# Designing a nanobody against a tetratricopeptide repeat protein

The target was a tetratricopeptide repeat protein from Acidobacteriota, possibly a single domain of a longer chain.

Target sequence: MLTQFLEQNPNDAFARYGLAMEYSNLGQTETALQQFSRLLELHPDYTNGYFMAAQTLAKAERNEEARAMLQKGLESARRTGNRHAQSEMQAMLDELS

Starting nanobody: QVQLQESGGGLVQAGGSLRLSCAVSGSIFEILDEGWYRQAPGKQREFVASILGGPLKLYRDSVKGRFTISRDNAKNTVYLQMNSLKPEDTAVYYCNARDLNEEDDVGEDHYWGQGTQVTVSS

Co-folded model of the target and the binder:
Amino acid sequence: MLTQFLEQNPNDAFARYGLAMEYSNLGQTETALQQFSRLLELHPDYTNGYFMAAQTLAKAERNEEARAMLQKGLESARRTGNRHAQSEMQAMLDELS
Amino acid sequence: QVQLQESGGGLVQAGGSLRLSCAVSGSIFEILDEGWYRQAPGKQREFVASILGGPLKLYRDSVKGRFTISRDNAKNTVYLQMNSLKPEDTAVYYCNARDLNEEDDVGEDHYWGQGTQVTVSS
């Protein structure tokens, strides 16, 4: 369903985020990360994408990459004035050490 | 099977530059996410940089702004441009690749090169 929609609407952020989350929930880590990477290339201020990509990385025990992704997400949160996302990502960053 | 071959390491003075290359063979290059890791004597291997399925690049904080990872799909090669090198960058540098199809029953999800030595003298 989402893949057909994205064939016609390749730049749709919400649909691509949903697809990335679907792969992440299925445990298809690399496929999820490729969709997150595409999302964030096309929509660099899609702050929640960084947070969920970091959670996907941390679940895969790729904690240093998750920290690097959170740094990018914090930059996006600051650019967009999203203080709630900033607080959440900082907390996760602190947990990952 | 994916095969990785690093090159470009060597001895350089602090403040200098090196460019590492990782030639990739044995699979479709576009389905690989690539990265660089390093290991100094007596230390654990640590993340340096990665490219995730598009132009999204991640860097270890201590190298951000000094190192640049890039891909050349025509040459099936990943590069690490290392500028403003410091003695603490001395390590064996390893290329790493992950195949997006390795998340199923097979279990194997990444490949490593043999490593290339980078030595930064004061």

The site was mostly helical, spanning target residues E30 to E41 and L57 to K72, with G27, Q28 and R62 in loops. Numbering runs sequentially along each chain, not by an antibody scheme, and mutations always refer to the binder. All structures and binding outcomes here were computed, not measured.

At the start, binder CDR2 lay across target S37, E41 and the helix from E65 to K72. The framework met target E64, E65 and E75, while CDR3 reached target E30, Q34 and R62. Each design was built on, and compared with, the best design so far.

## D33→N and L52→P

With D33→N in CDR1 and L52→P in CDR2, the nanobody was expected to be a much weaker binder. D33 had sat near the like-charged target E30, and L52 had grazed target S37, R62, E65 and M69. The variant could not be placed reliably. Proline may have distorted CDR2, though neither mutation was tested alone.

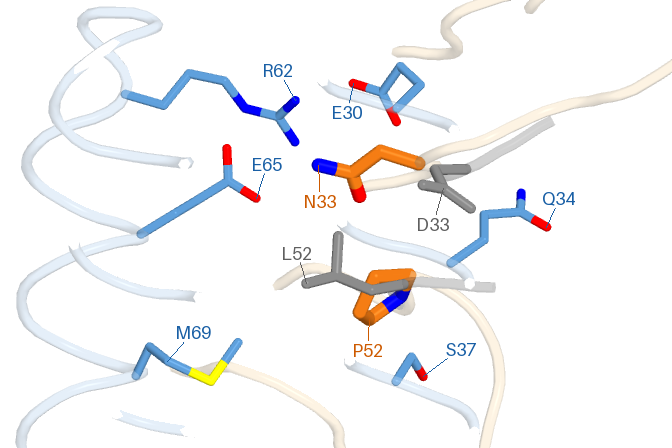
L52→P and D33→N overlaid on the earlier pose near target E30, S37, R62 and E65, with old side chains gray, new ones orange and target residues blue. Each close-up shows one of several predicted models, with close polar atoms joined by dashes; some don't hold up in repeat predictions, and the text doesn't count them.

## N101→D and V106→D

The CDR3 mutations N101→D and V106→D gave what was expected to be a stronger binder, and both were carried forward. Neither position touched the target steadily, before or after. Elsewhere, binder L32 replaced L100 in packing against target E30, and binder D33 gained a salt bridge to target R62. Any benefit was probably indirect.

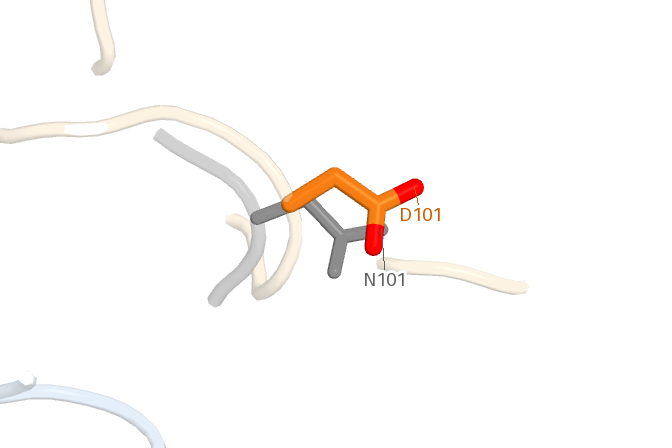
N101→D, with no target residue close enough to draw.

## G54→S

Predicted binding was about the same after G54→S in CDR2. Glycine had brushed target S37, and serine formed a backbone hydrogen bond with it. An exposed hydrogen bond often merely replaces one to water, which may explain the lack of gain.

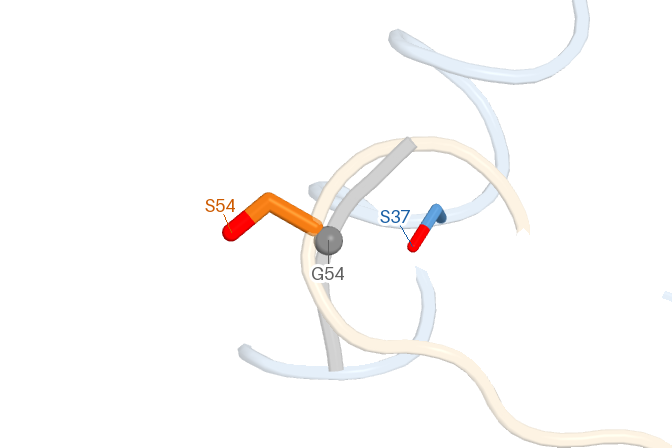
G54→S beside target S37.

## D33→Y and G54→S

Combining D33→Y with G54→S was expected to make a weaker binder. Tyrosine packed against target E30 and E65 and hydrogen-bonded to E65, but the salt bridge to target R62 vanished, as did binder R98's packing there. S54 only skimmed target S37, R38 and E41. Since G54→S alone had been neutral, the bulky ring was the likelier cause.

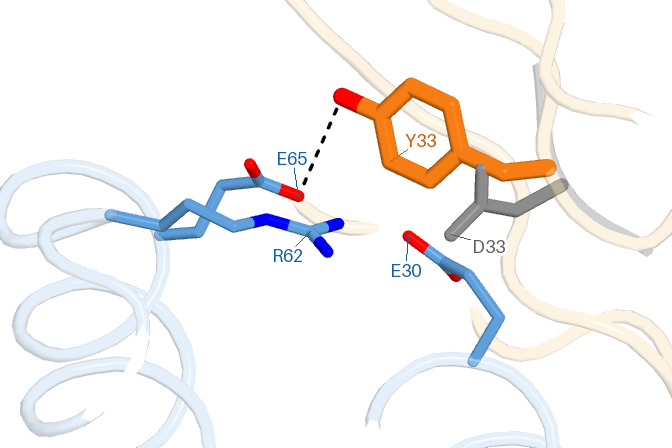
D33→Y among target E30, R62 and E65.

## L32→S and S50→F

A much weaker binder was expected from L32→S in CDR1 with S50→F in CDR2. Position 32 traded packing on target E30 for a hydrogen bond. S50 had lightly touched target E65, and phenylalanine only grazed E65 and R62, while binder F47 gained packing on target A68. A large nonpolar ring may suit those charges poorly, but the two effects were not separated.

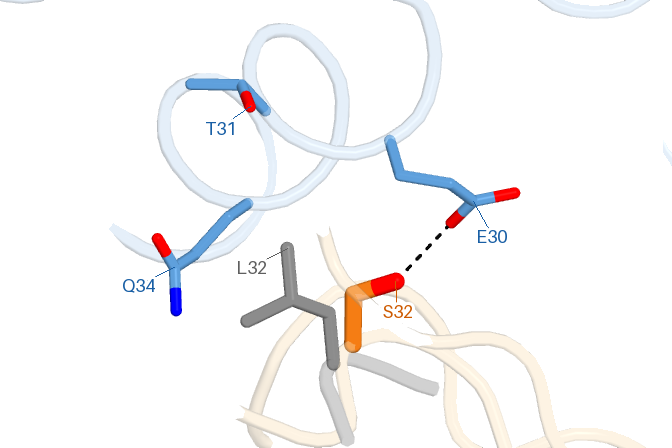
L32→S near target E30, T31 and Q34.

## P55→Q and L56→E

The CDR2 pair P55→Q and L56→E was also expected to bind far more weakly, and yielded no trustworthy pose. P55 had rested on target E41. L56 had packed against target S37, M69 and K72, with a backbone hydrogen bond to S37. Losing proline's rigidity or placing a charge against methionine could each have been costly.

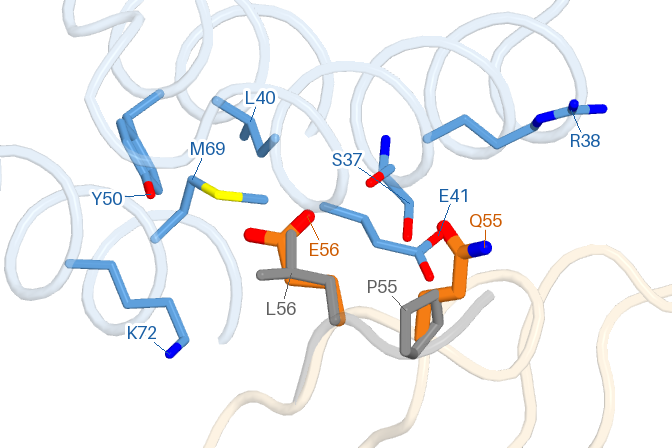
L56→E and P55→Q overlaid on the earlier pose near target S37, E41, M69 and K72.

## S50→A and L58→I

S50→A and L58→I, both in CDR2, produced a far weaker predicted binder whose position on the target was uncertain. S50 had lain near target E65, and L58 had fitted against target E65, A68, M69 and K72. Even conservative mutations alter chemistry: alanine lacks the hydroxyl, and isoleucine branches closer to the backbone. Either might have spoiled the fit.

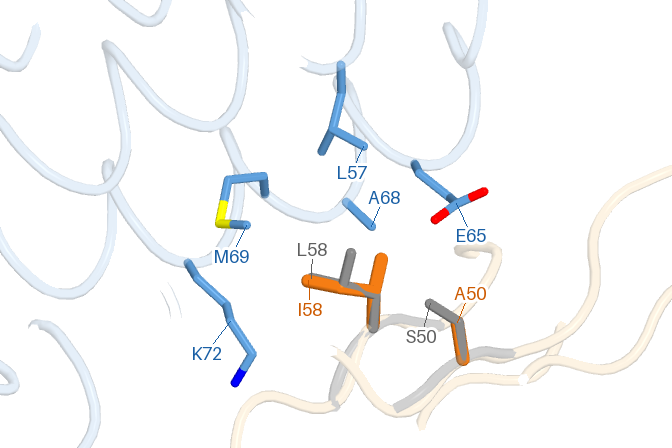
L58→I and S50→A overlaid on the earlier pose near target E65, A68, M69 and K72.

## D33→T and K57→T

The design carrying D33→T and the CDR2 mutation K57→T was expected to be a stronger binder and became the best design so far. Threonine 33 gave up the salt bridge to target R62 but replaced repulsion from target E30 with a hydrogen bond. Position 57 still barely reached target K72, though it no longer shared its positive charge. Relieving either repulsion could have helped.

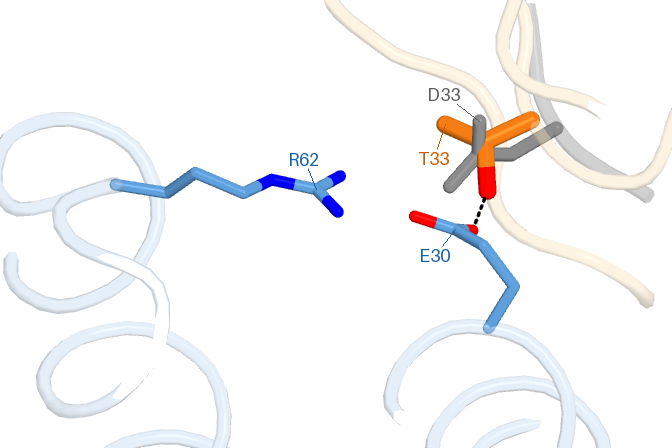
D33→T beside target E30 and R62.

## L52→S

On its own, L52→S was expected to give a much weaker binder. Leucine had only brushed target S37, E65 and M69. Serine made a backbone hydrogen bond to target S37, and binder L100 gained packing on target T31, but binder S50 and L56 lost their hydrogen bonds to target E65 and S37, respectively. Leucine's bulk probably held CDR2 in shape.

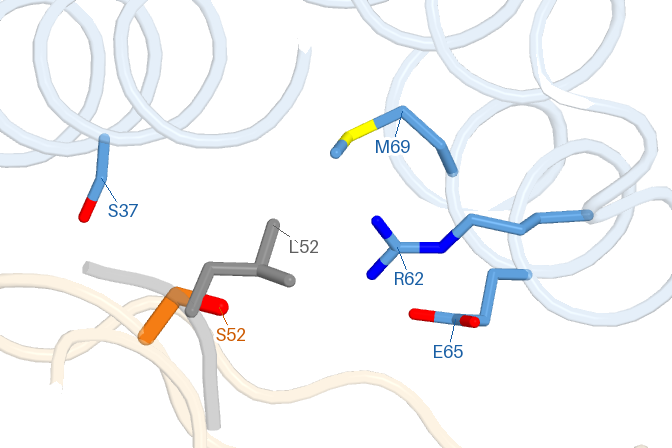
L52→S near target S37, R62, E65 and M69.

## T57→W and D104→H

T57→W with D104→H in CDR3 lowered the predicted affinity. Position 57 went from slight contact with target K72 to a backbone hydrogen bond, while position 104 stayed without steady contact. The backbone hydrogen bond to target S37 passed from binder L56 to L52. These contacts did not explain the decline.

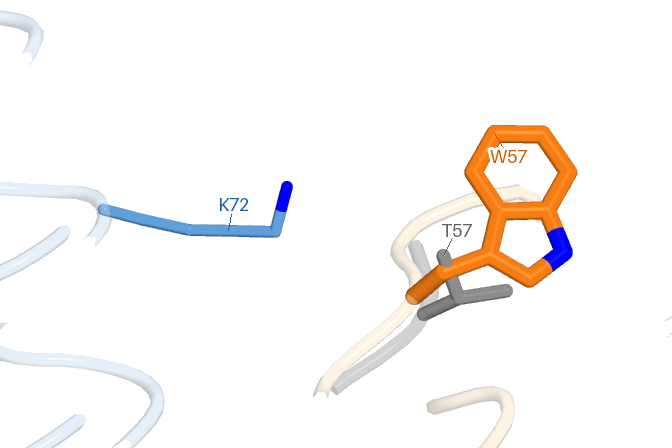
T57→W beside target K72.

## T33→N and R98→H

Neither a stronger nor a weaker binder was expected from T33→N with R98→H in CDR3. Asparagine kept the hydrogen bond to target E30 and added one to its backbone. Histidine still packed on E30 but shed arginine's packing and repulsion at target R62, and binder L58 lost packing on target E65. Gains and losses may have cancelled.

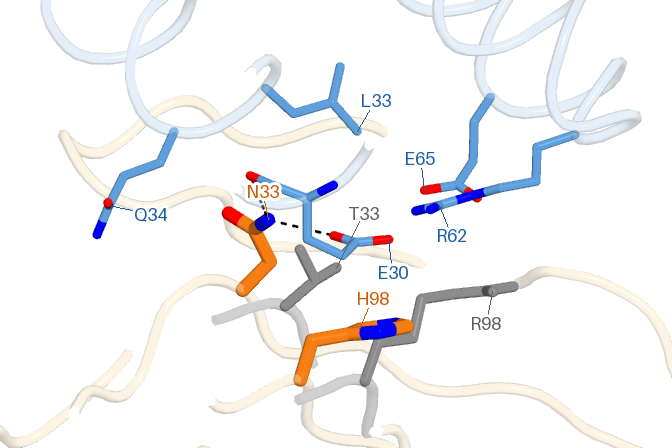
R98→H and T33→N near target E30, Q34, R62 and E65.

## L32→Q and Y59→W

L32→Q and the CDR2 mutation Y59→W left expected binding essentially unchanged. Glutamine exchanged packing on target E30 for a hydrogen bond to target Q34. Tyrosine had grazed target A68, whereas tryptophan leaned on target K72, and binder L100 gained packing on target T31. The extra contacts brought no net advantage.

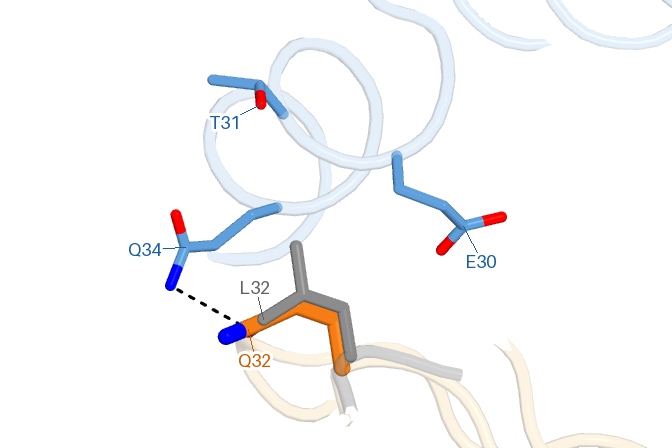
L32→Q near target E30, T31 and Q34.

## L32→N

L32→N alone was expected to make a stronger binder, and it was kept. Asparagine preserved leucine's packing on target E30 while hydrogen-bonding to both its side chain and its backbone. The short amide seemed well matched to that acid. Binder L52 and L100 also gained packing on target L33 and Q34, respectively, and L52 took over L56's backbone hydrogen bond to target S37.

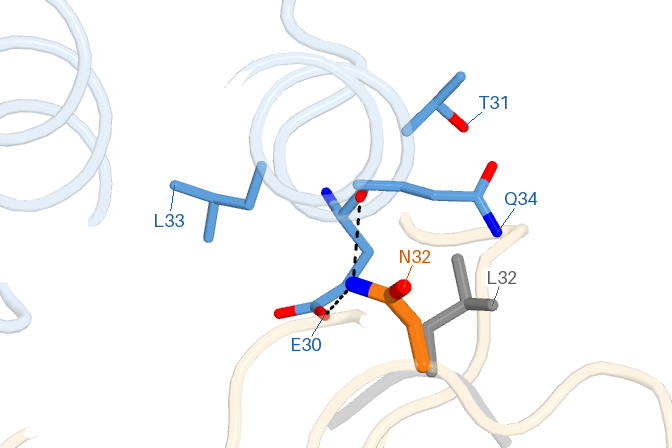
L32→N among target E30, T31, L33 and Q34.

## E102→H

E102→H in CDR3 made little difference to predicted binding. Glutamate had just reached target G27 and Q28, and histidine made no lasting contact, suggesting a peripheral position.

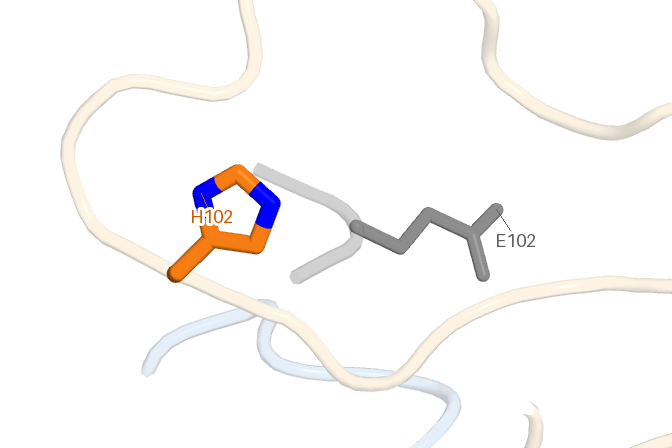
E102→H, with the old binder overlaid on the new pose and no target residue close enough to draw.

## P55→V and L100→S

With P55→V and L100→S in CDR3, the nanobody was expected to bind about as well as before. Valine packed on target E41 as proline had. Serine only skimmed target E30, T31 and Q34, where leucine had packed on E30 and Q34, and binder L52 lost its hydrogen bond to target S37. Both positions appeared to have some latitude.

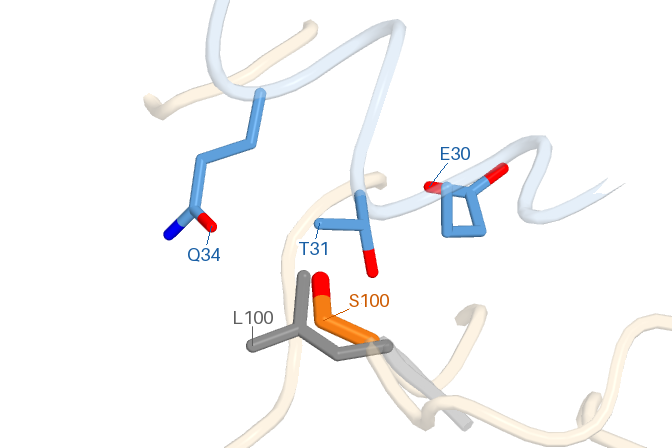
L100→S near target E30, T31 and Q34.

## L58→F and L100→S

Pairing L58→F with L100→S was expected to yield a far weaker binder. Phenylalanine retained packing on target A68, M69 and K72 but not E65, and S100 packed only on target E30. Binder Y37 lost its hydrogen bond to target E65, and binder L56 came off target M69 and K72. L100→S had been tolerated in the previous design, so the ring probably displaced its neighbours.

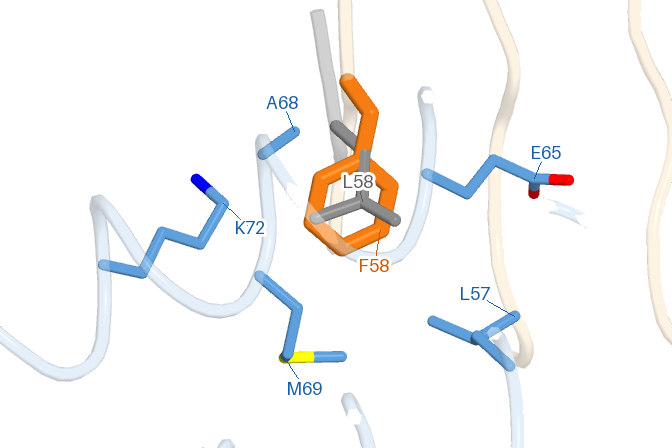
L58→F against target E65, A68, M69 and K72.

## E102→A

Expected binding held steady with E102→A. The faint contacts with target G27 and Q28 disappeared, as with histidine, again implying that they contributed little.

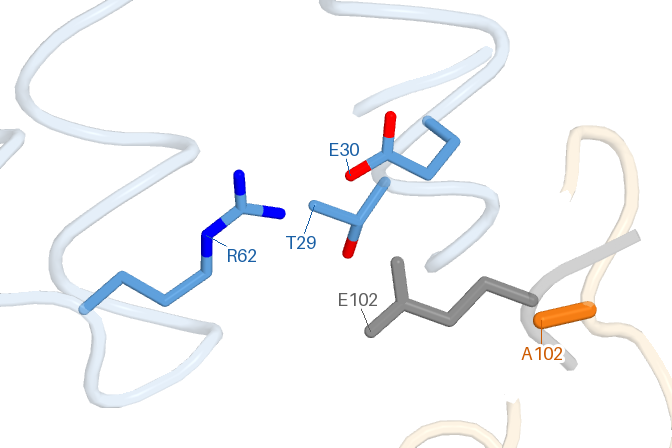
E102→A with target T29, E30 and R62.

## L56→G and L58→F

A much weaker binder was expected after L56→G and L58→F. Glycine lost all of leucine's packing on target S37, M69 and K72, while phenylalanine again missed target E65. Both leucines had covered target M69, and changing them together likely disrupted a shared hydrophobic patch.

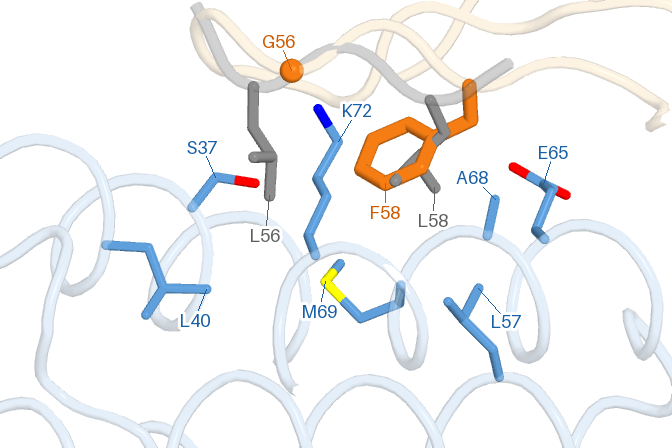
L58→F and L56→G near target S37, E65, A68, M69 and K72.

## R98→A and E103→D

The CDR3 mutations R98→A and E103→D sharply reduced predicted affinity. Alanine kept contact with target E30 but left target R62, and position 103 lost its light touch on target Q28. Binder E108 now packed on target T29 and formed a salt bridge with R62, close to the like-charged E30, while binder L52 lost packing on target L33. CDR3 may have rearranged unfavorably without a large side chain at 98.

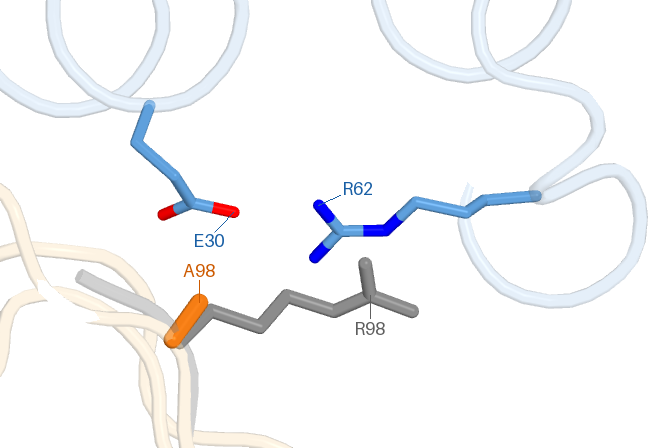
R98→A near target E30 and R62.

## The best design and what the target wants

The best design carried L32→N, D33→T, K57→T, N101→D and V106→D. It was expected to be a much stronger binder than the starting nanobody, and its interface was modelled with confidence.

Final sequence: QVQLQESGGGLVQAGGSLRLSCAVSGSIFEINTEGWYRQAPGKQREFVASILGGPLTLYRDSVKGRFTISRDNAKNTVYLQMNSLKPEDTAVYYCNARDLDEEDDDGEDHYWGQGTQVTVSS

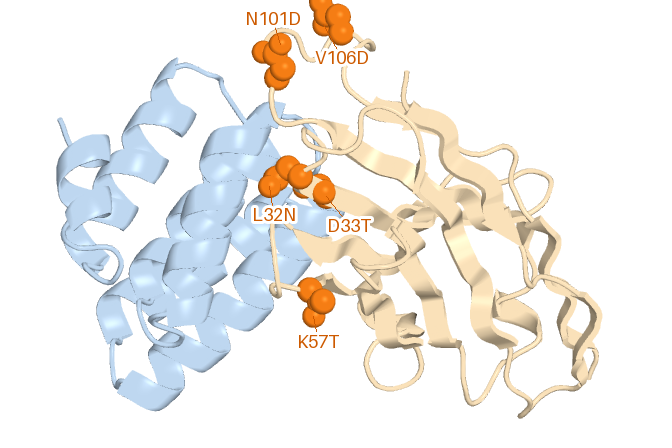
The final complex, with the target pale blue, the binder pale orange and side chains that differ from the start as orange spheres.

The predictions favored small, neutral hydrogen-bond donors facing target E30, as in binder N32 and T33. In CDR2 they favored leucines: L52 against target L33, and L56 and L58 over target M69 and K72. Binder Y37 and S50 supplied hydroxyls to target E65, F47 packed on target E64 and E65, and R60 paired with target E64. Position 98 appeared to need some bulk, while 54, 55, 100 and 102 tolerated certain substitutions.

The predictions argued most directly against serine at binder position 52. Paired mutations also cautioned against proline there, aromatic rings at 33, 50 or 58, glycine or glutamate at 56, and alanine at 98. Overall, they favored preserving the CDR2 leucines and fitting compact polar side chains around target E30.